The target is a bacterial TfoX/Sxy family protein.

Target sequence: MSNKSEKAQFLQYVLSEVLADIDGISSRAMFGGYGIYKEGIIFAIIADEQLYFKVDQSNRSDYEQYGSHPFVYSQGKTKSTTMSYWELPADIQEDRHEIAKWVEKAYEVSKNRKKNK

Starting nanobody, numbered sequentially rather than by an antibody scheme: EVQLVESGGGLVQPGGSLRLSCTASGMSSSDYFMGWYRQAPGNQRELAATISTSGTIEYADSVKGRFTISRDKNTVYLQMNSLKPEDTAVYYCHLLEFLGDGGLYEYWGQGTQVTVSS

Predicted structure:
Amino acid sequence: MSNKSEKAQFLQYVLSEVLADIDGISSRAMFGGYGIYKEGIIFAIIADEQLYFKVDQSNRSDYEQYGSHPFVYSQGKTKSTTMSYWELPADIQEDRHEIAKWVEKAYEVSKNRKKNK
Amino acid sequence: EVQLVESGGGLVQPGGSLRLSCTASGMSSSDYFMGWYRQAPGNQRELAATISTSGTIEYADSVKGRFTISRDKNTVYLQMNSLKPEDTAVYYCHLLEFLGDGGLYEYWGQGTQVTVSS
Repeated sequence: MSNKSEKAQFLQYVLSEVLADIDGISSRAMFGGYGIYKEGIIFAIIADEQLYFKVDQSNRSDYEQYGSHPFVYSQGKTKSTTMSYWELPADIQEDRHEIAKWVEKAYEVSKNRKKNK
Repeated sequence: EVQLVESGGGLVQPGGSLRLSCTASGMSSSDYFMGWYRQAPGNQRELAATISTSGTIEYADSVKGRFTISRDKNTVYLQMNSLKPEDTAVYYCHLLEFLGDGGLYEYWGQGTQVTVSS
């Protein structure tokens, strides 16, 4: 199983290609994937070699328009949690002009979020 | 509010052992991940070990075979054997919970110093 090499390769692709022009990006390994931070605020995650950005009501339609889906995390065999992180559309991932806009929006959503109980 | 209380750090000679513990309280969910991250001077905080409430465990390559993470209810233990000078760092307990709003929330302990020195 070469999952570690593939995970590292995908992370490097995200940092050096997808987010290359964005200032203040850092990453941290977590629960088998990575958290992606802008200026210390987590705004994206990498899970199963896919990149997901933070979404709330203000930007969800952008993702739905591309047929995107939220990340679903499964703990145990009978329980899953639908996360508020949605797969970044491939068309956006490859578009340098658009990616900067989508990053900034996800960062703003993450920066202004309130914890719900 | 989530609270993390760490203990078990200290000074030990190379080849020695230490056991860290971290007890969590105040979680809003019964589903969370706990782990240990470490930070040496001048470096970024990096993963050492994690364990989920379902029992899934992950280790950094640098500690595999030497560190063992385990969980008993809200308490997580990190057994550190065959300690090396490069293991010297502040070890932070970390908790990650996923809430019903789909949000991902991180919490950190205050850290405990581990020093491996001859």

Every structure and binding effect described here is a computational prediction, not a measurement.

The first trial is Leu99Gln, in the binder's CDR3, and predicted binding is about the same. Leucine only grazes the target's Asn116, and glutamine makes no lasting contact, so there seems to be little to lose here. The starting design remains the running best.

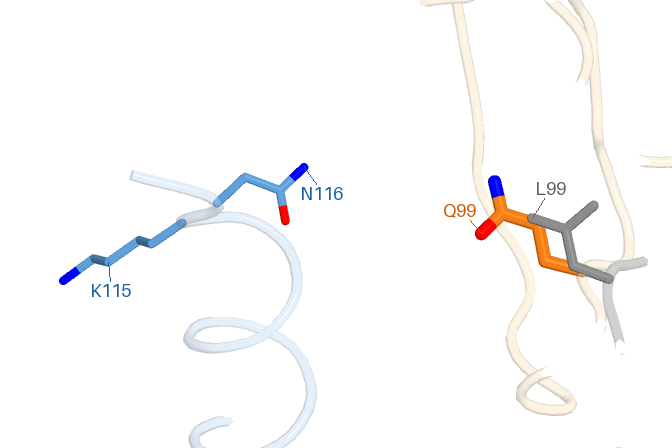
Leu99Gln near the target's Lys115 and Asn116, with the old side chain in gray, the new one in orange and target residues in blue. Throughout, dashed lines are the polar contacts of just the one model drawn; the description keeps to bonds found in a majority of the models.

Glu106Ala, also in CDR3, makes predicted binding much weaker. The glutamate forms a salt bridge with the target's Arg28 and a hydrogen bond with the target's Tyr37. A methyl group can supply neither, and the variant cannot be placed on the target with confidence, which suggests that these polar contacts anchor the loop.

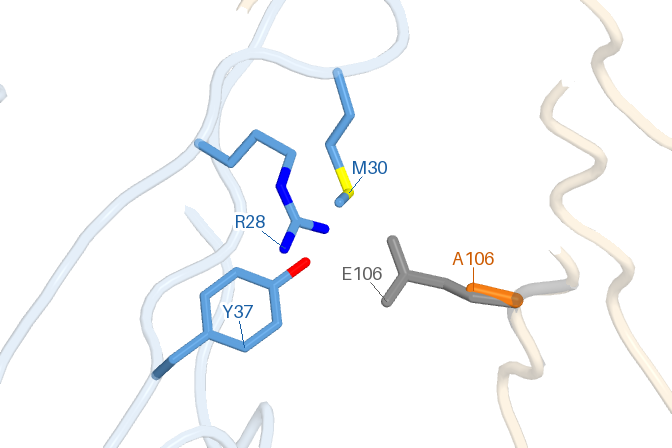
Glu106Ala, with the variant laid onto the earlier design's pose, beside the target's Arg28, Met30 and Tyr37.

The CDR3 swap Leu104Gln is expected to hurt badly. Leucine rests against the target's Met83 and Tyr85 while its backbone hydrogen-bonds to Arg113. The glutamine variant has no reliable pose, so any explanation is tentative, but a polar amide is probably a poor partner for this nonpolar surface.

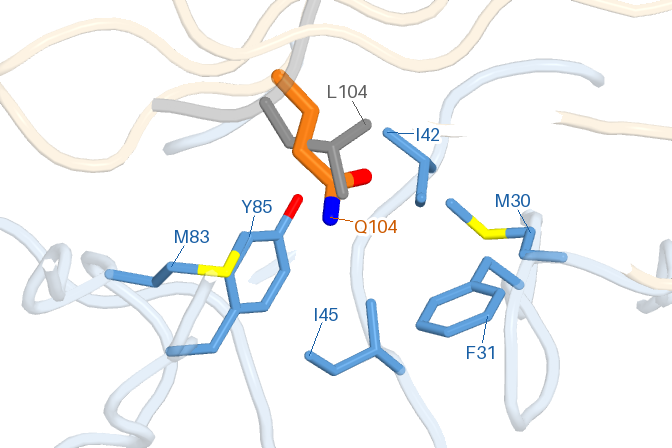
Leu104Gln among the target's Met30, Phe31, Ile42, Ile45, Met83 and Tyr85.

With Leu99Phe, predicted binding is much weaker. Where leucine hardly reaches the target's Asn116, phenylalanine lies against Lys117, which the binder's Tyr105 now touches too. These added contacts do not explain the loss. Since glutamine is tolerated, the rigid ring may be the problem, and the binder keeps Leu99.

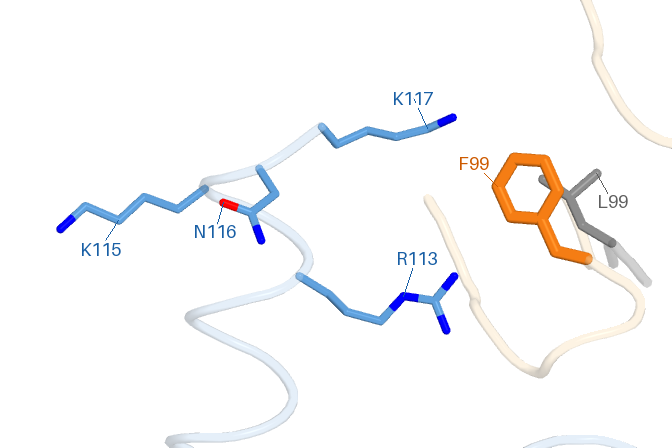
Leu99Phe beside the target's Arg113, Lys115, Asn116 and Lys117.

Tyr105Asp, in CDR3, gives stronger predicted binding. Tyrosine leans on the target's Arg113 and Lys115, whereas aspartate forms salt bridges with Arg113 and Lys117. The target's C-terminal end is rich in positive charge, and an acid plausibly complements it better than a neutral ring does. The Asp105 design becomes the running best.

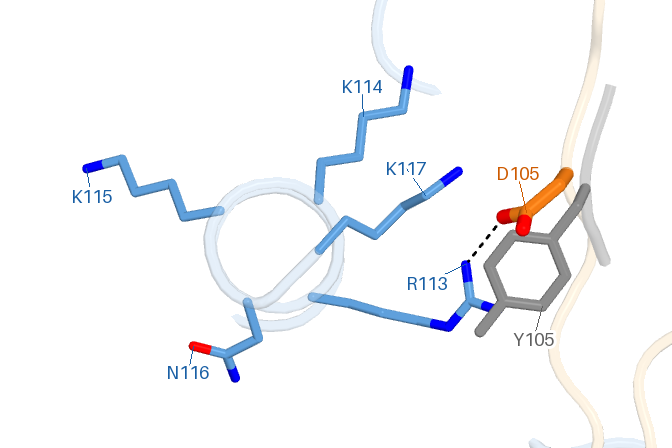
Tyr105Asp alongside the target's Arg113, Lys114, Lys115, Asn116 and Lys117.

Leu104Tyr is expected to hurt considerably. Tyrosine retains leucine's contacts with the target's Met83, Tyr85 and Arg113 and also reaches Met30 and Ile42, while the binder's Glu58 gains contact with the target's Phe31. Nothing in these contacts accounts for the outcome, although a large ring with a hydroxyl may fit awkwardly where leucine sits comfortably.

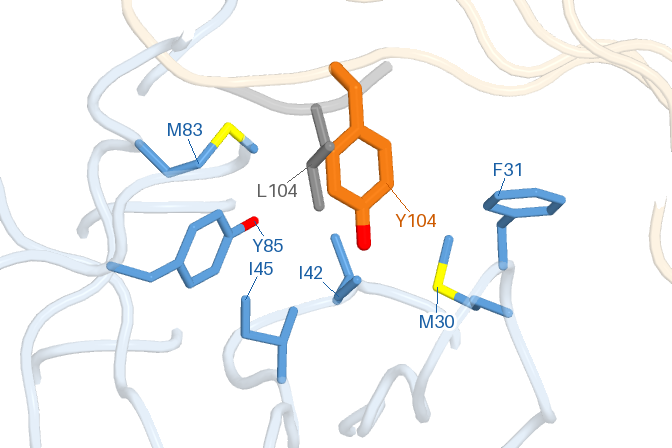
Leu104Tyr among the target's Met30, Phe31, Ile42, Ile45, Met83 and Tyr85.

Predicted binding is weaker after Leu96Tyr, near the start of CDR3. In the running best, leucine nestles against both Met30 and Phe31 of the target. Tyrosine keeps only Met30, and the binder's Thr56 and Glu58 pick up contacts with Phe31. Those polar residues are probably poor substitutes for leucine beside an aromatic ring.

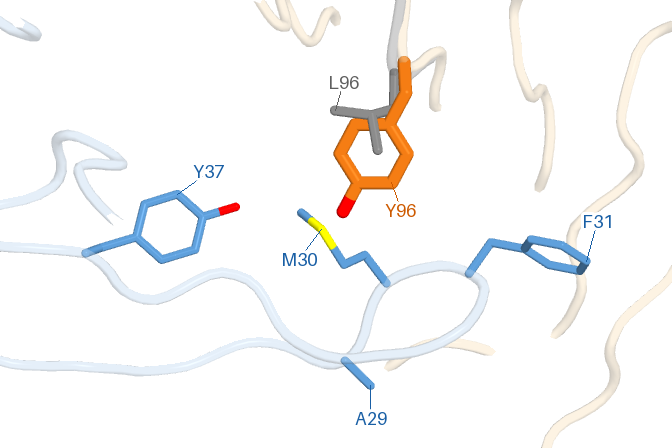
Leu96Tyr near the target's Ala29, Met30, Phe31 and Tyr37.

Glu106Trp leaves predicted binding far weaker. Besides pairing with the target's Arg28, glutamate both hydrogen-bonds to the target's Tyr37 and rests against it. Tryptophan offers plenty of surface but no charge and, like alanine, yields no trustworthy pose. Bulk apparently cannot stand in for the carboxylate.

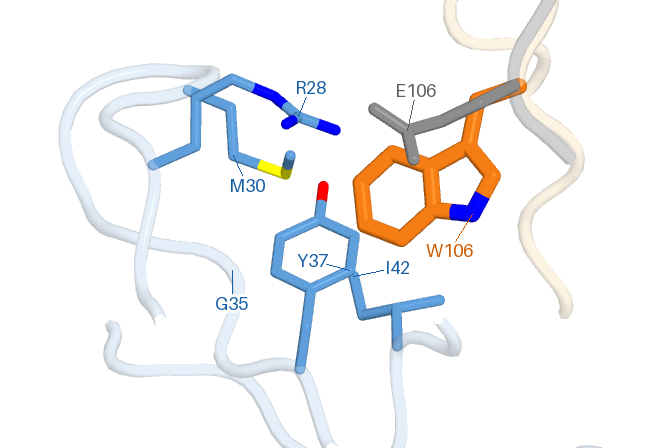
Glu106Trp, with the variant laid onto the earlier design's pose, near the target's Arg28, Met30, Gly35, Tyr37 and Ile42.

Asp101Glu lengthens a CDR3 side chain by one carbon and is expected to hurt. Aspartate forms a salt bridge with the target's Arg113, but glutamate pairs with Arg60 instead and bonds to Ser84 through its backbone. The binder's Gly102 trades its hydrogen bonds with Ser84 for one with Arg113, while Gly100 and Gly103 take up bonds to Ser84. Keeping the charge is not enough, perhaps because the extra length draws the loop into a less favorable arrangement.

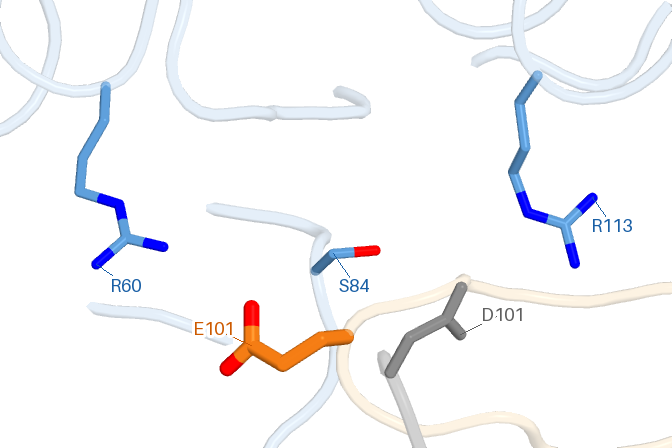
Asp101Glu with the target's Arg60, Ser84 and Arg113.

For the neighboring swap, Gly102Val, predicted binding is much weaker. Glycine's backbone hydrogen-bonds to the target's Ser84, including a backbone-to-backbone link. Valine instead bonds through its backbone to the target's Lys54 and presses on Arg113, and the binder's Asp101 loses its salt bridge. The loop likely relies on glycine's small size and flexibility to meet Ser84.

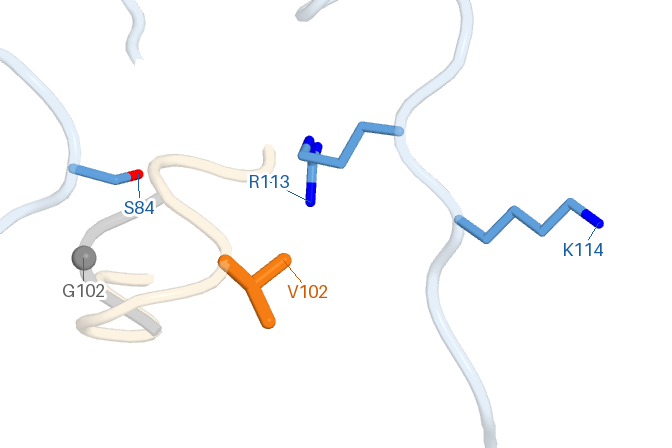
Gly102Val, with the old binder laid onto the new pose, near the target's Ser84, Arg113 and Lys114.

Leu96Asp is expected to do substantial harm. Aspartate gives up leucine's contacts with the target's Met30 and Phe31 for a salt bridge with Arg28, which also gains hydrogen bonds from the binder's Tyr37 and His94. Meanwhile the binder's Leu104 moves onto Met30 and loses Met83, Tyr85 and Arg113. The new polar bonds seem unable to repay the disruption of two hydrophobic sites.

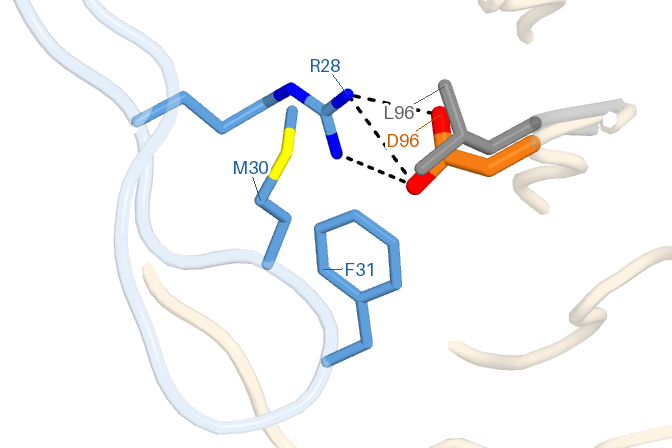
Leu96Asp beside the target's Arg28, Met30 and Phe31.

Leu96Asn also gives weaker predicted binding. Asparagine is close to leucine in size but merely brushes the target's Met30 and Phe31. Elsewhere, the binder's Asp61 and Glu106 no longer rest against the target's Lys4 and Tyr37, respectively, and its Leu104 loses the backbone bond to Arg113. All three replacements point to a need for a nonpolar side chain that fits against both Met30 and Phe31.

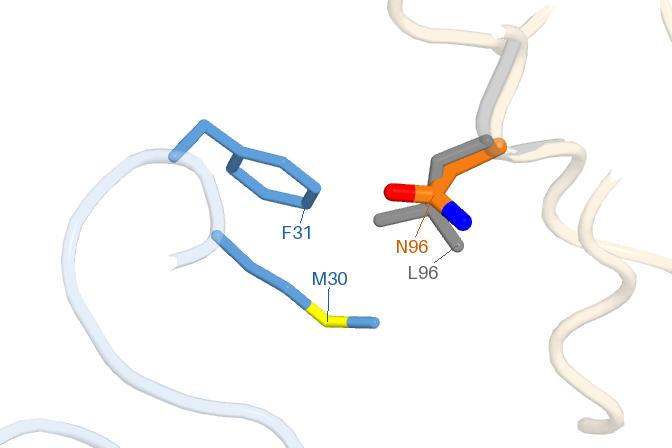
Leu96Asn next to the target's Met30 and Phe31.

In CDR2, Ser52Gly leaves predicted binding essentially unchanged. Serine has no persistent contact with the target, and glycine comes only just within reach of Gln75. The side chain appears to contribute little, and the running best retains its serine.

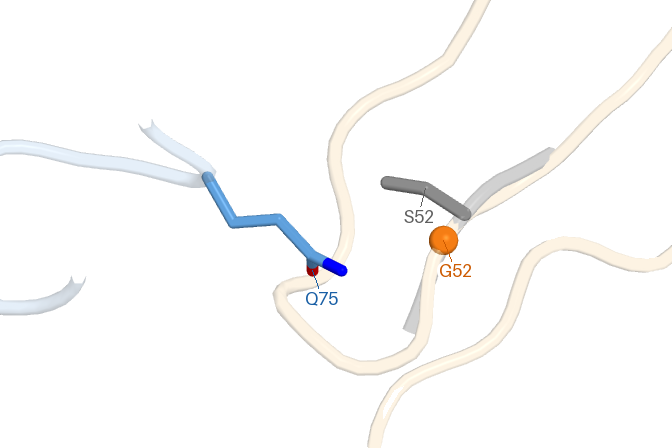
Ser52Gly near the target's Gln75.

Leu104Val makes predicted binding much weaker. The shorter side chain still touches the target's Tyr85, and the backbone bond to Arg113 survives, but contact with Met83 is gone. The binder's Gly103 gains a backbone bond to the target's Ser84, which evidently does not compensate. Being nonpolar seems insufficient here without leucine's reach and shape.

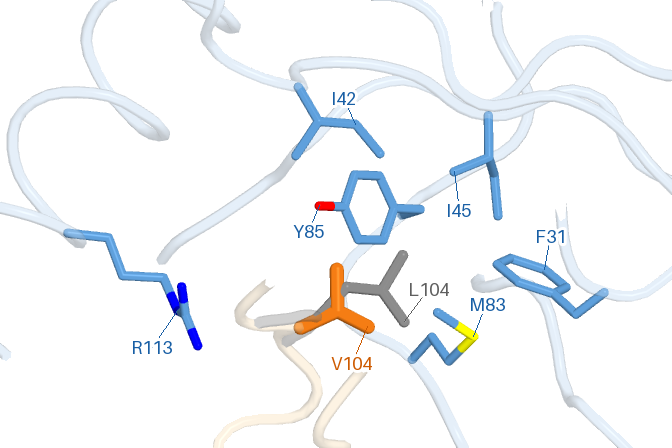
Leu104Val among the target's Phe31, Ile42, Ile45, Met83, Tyr85 and Arg113.

Phe33Trp, in CDR1, makes predicted binding much stronger. In the running best, phenylalanine lies against the target's Phe31 and Tyr73. Tryptophan keeps Phe31, extends to Gln75 and hydrogen-bonds to Tyr73, which the binder's Asp31 now touches as well. An indole combines a broad aromatic face with a hydrogen-bond donor, which likely suits this partly polar site. The design carrying Trp33 and Asp105 is now the running best.

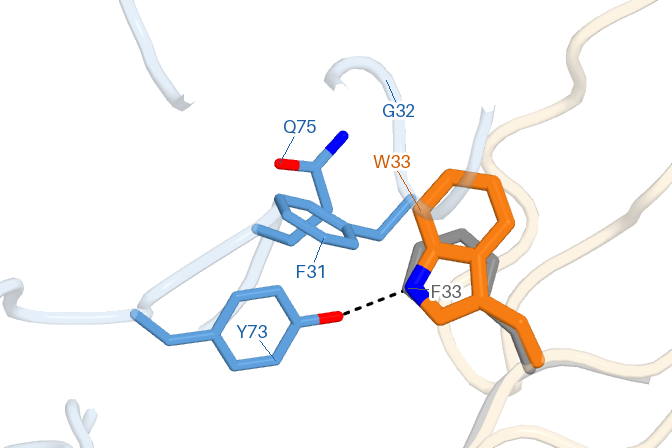
Phe33Trp with the target's Phe31, Gly32, Tyr73 and Gln75.

The same substitution in CDR3, Phe98Trp, is expected to hurt. Tryptophan preserves phenylalanine's contacts with the target's Phe31, Tyr73 and Met83 and adds Ile45 and Phe71, while the binder's Thr56 gains a hydrogen bond to Gln75. However, the binder's Leu104 leaves Met83 for Ile42. The larger ring may gain its contacts by crowding a well-placed neighbor.

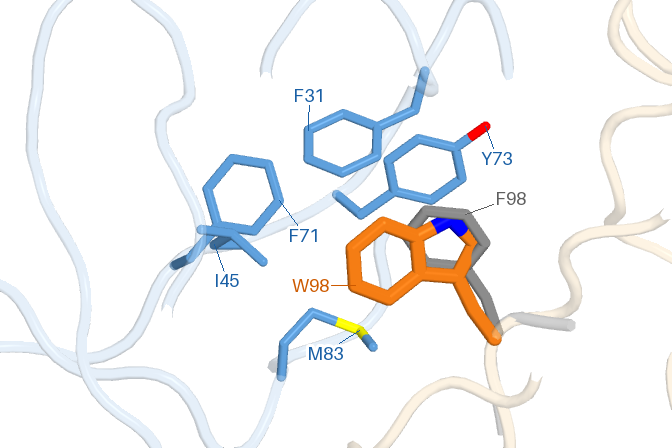
Phe98Trp among the target's Phe31, Ile45, Phe71, Tyr73 and Met83.

Gly103Ala, in CDR3, has no appreciable effect on predicted binding. Glycine skims the target's Lys54, Met83, Ser84 and Arg113, and alanine settles against Arg113. There appears to be room for a methyl group but little benefit from one, so Gly103 stays.

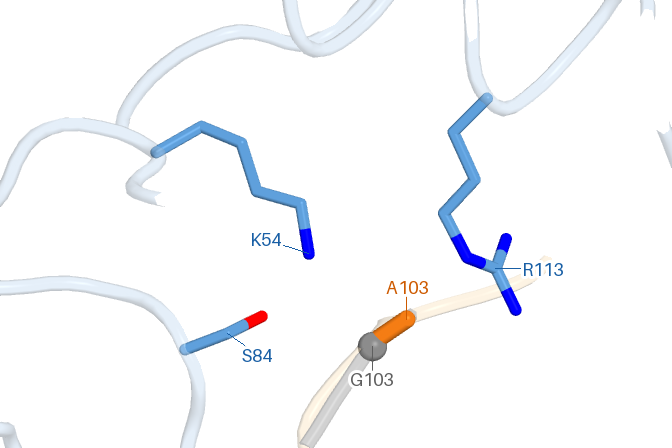
Gly103Ala near the target's Lys54, Ser84 and Arg113.

With Glu106Val, predicted binding is again far weaker. Valine loses glutamate's hold on the target's Arg28 and Tyr37 and finds no stable contact of its own. The binder's Glu58 also loses its hydrogen bond to the backbone of the target's Gly32. Small, medium and large uncharged replacements all fare poorly, which implicates the missing carboxylate more than size.

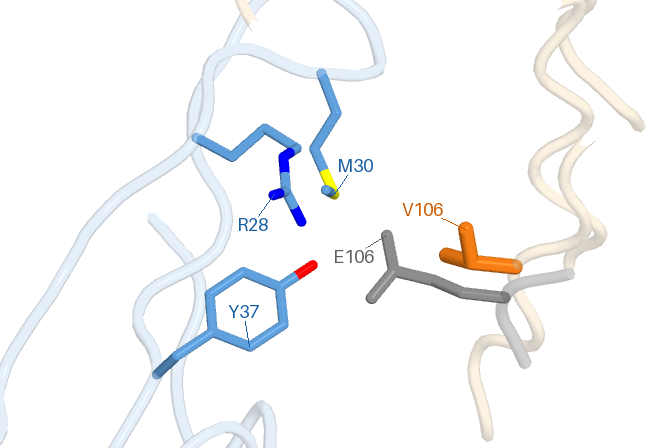
Glu106Val beside the target's Arg28, Met30 and Tyr37.

Leu104Val, this time with Trp33 in place, gives weaker predicted binding. Valine keeps the backbone bond to the target's Arg113 but touches Ile42 in place of Met83 and Tyr85. The penalty is milder than before, yet valine misses Met83 in both settings, consistent with a site that prefers leucine's shape.

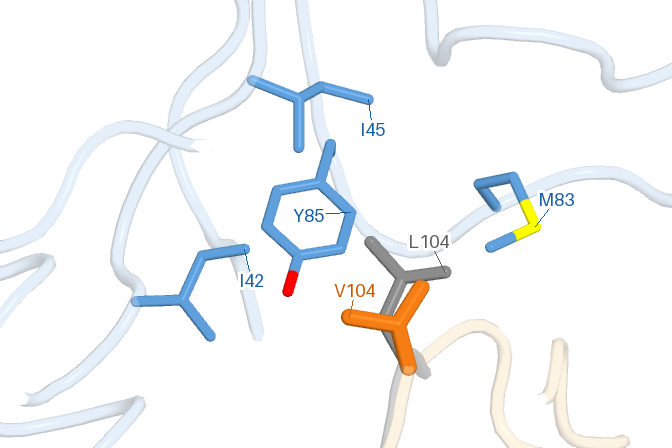
Leu104Val in the Trp33 design, with the target's Ile42, Ile45, Met83 and Tyr85.

The best design overall is therefore the starting nanobody with Phe33Trp + Tyr105Asp. Its predicted binding is much stronger than at the start, and its interface is modelled with confidence.

Final sequence: EVQLVESGGGLVQPGGSLRLSCTASGMSSSDYWMGWYRQAPGNQRELAATISTSGTIEYADSVKGRFTISRDKNTVYLQMNSLKPEDTAVYYCHLLEFLGDGGLDEYWGQGTQVTVSS

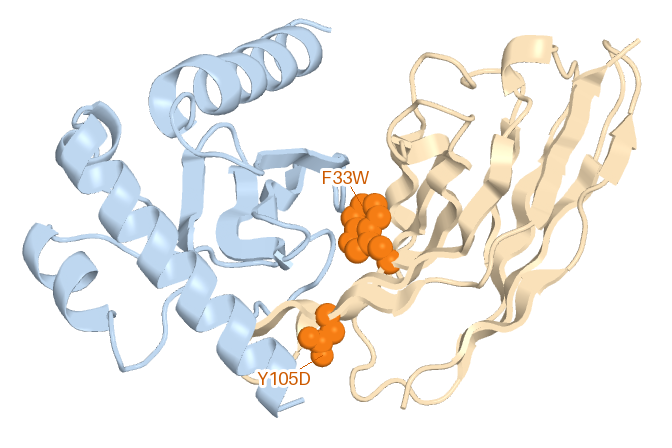
The whole final complex, with the target in pale blue, the binder in pale orange and the side chains that differ from the start as orange spheres.

For this target, the predictions favor closely fitted hydrophobic side chains supported by well-placed acids. The target's Met30, Phe31, Tyr73, Met83 and Tyr85 are best served by leucine at binder positions 96 and 104, phenylalanine at 98, and tryptophan at 33, where it can also hydrogen-bond to Tyr73. Among the acids, the binder's Glu106 engages the target's Arg28 and Tyr37, Asp101 pairs with Arg113, and Asp105 with both Arg113 and Lys117. Glycine at binder position 102 lets the backbone meet the target's Ser84.

Other modelled contacts are not tested by any swap. They include the binder's Asp31 with the target's Lys77, Glu58 with Gly32, and Asp61 with Lys4, along with the framework residues Tyr37, Leu47 and Trp108 over the target's Arg28 and Ala29. Binder positions 52, 99 and 103 tolerate glycine, glutamine and alanine, respectively, without a predicted gain.

The predictions argue against removing the charge at binder position 106, lengthening the acid at 101, placing valine at 102, putting polar residues at 96 or 104, or shortening Leu104. They also disfavor added aromatic bulk at 96, 98, 99 and 104, even where it touches more of the target.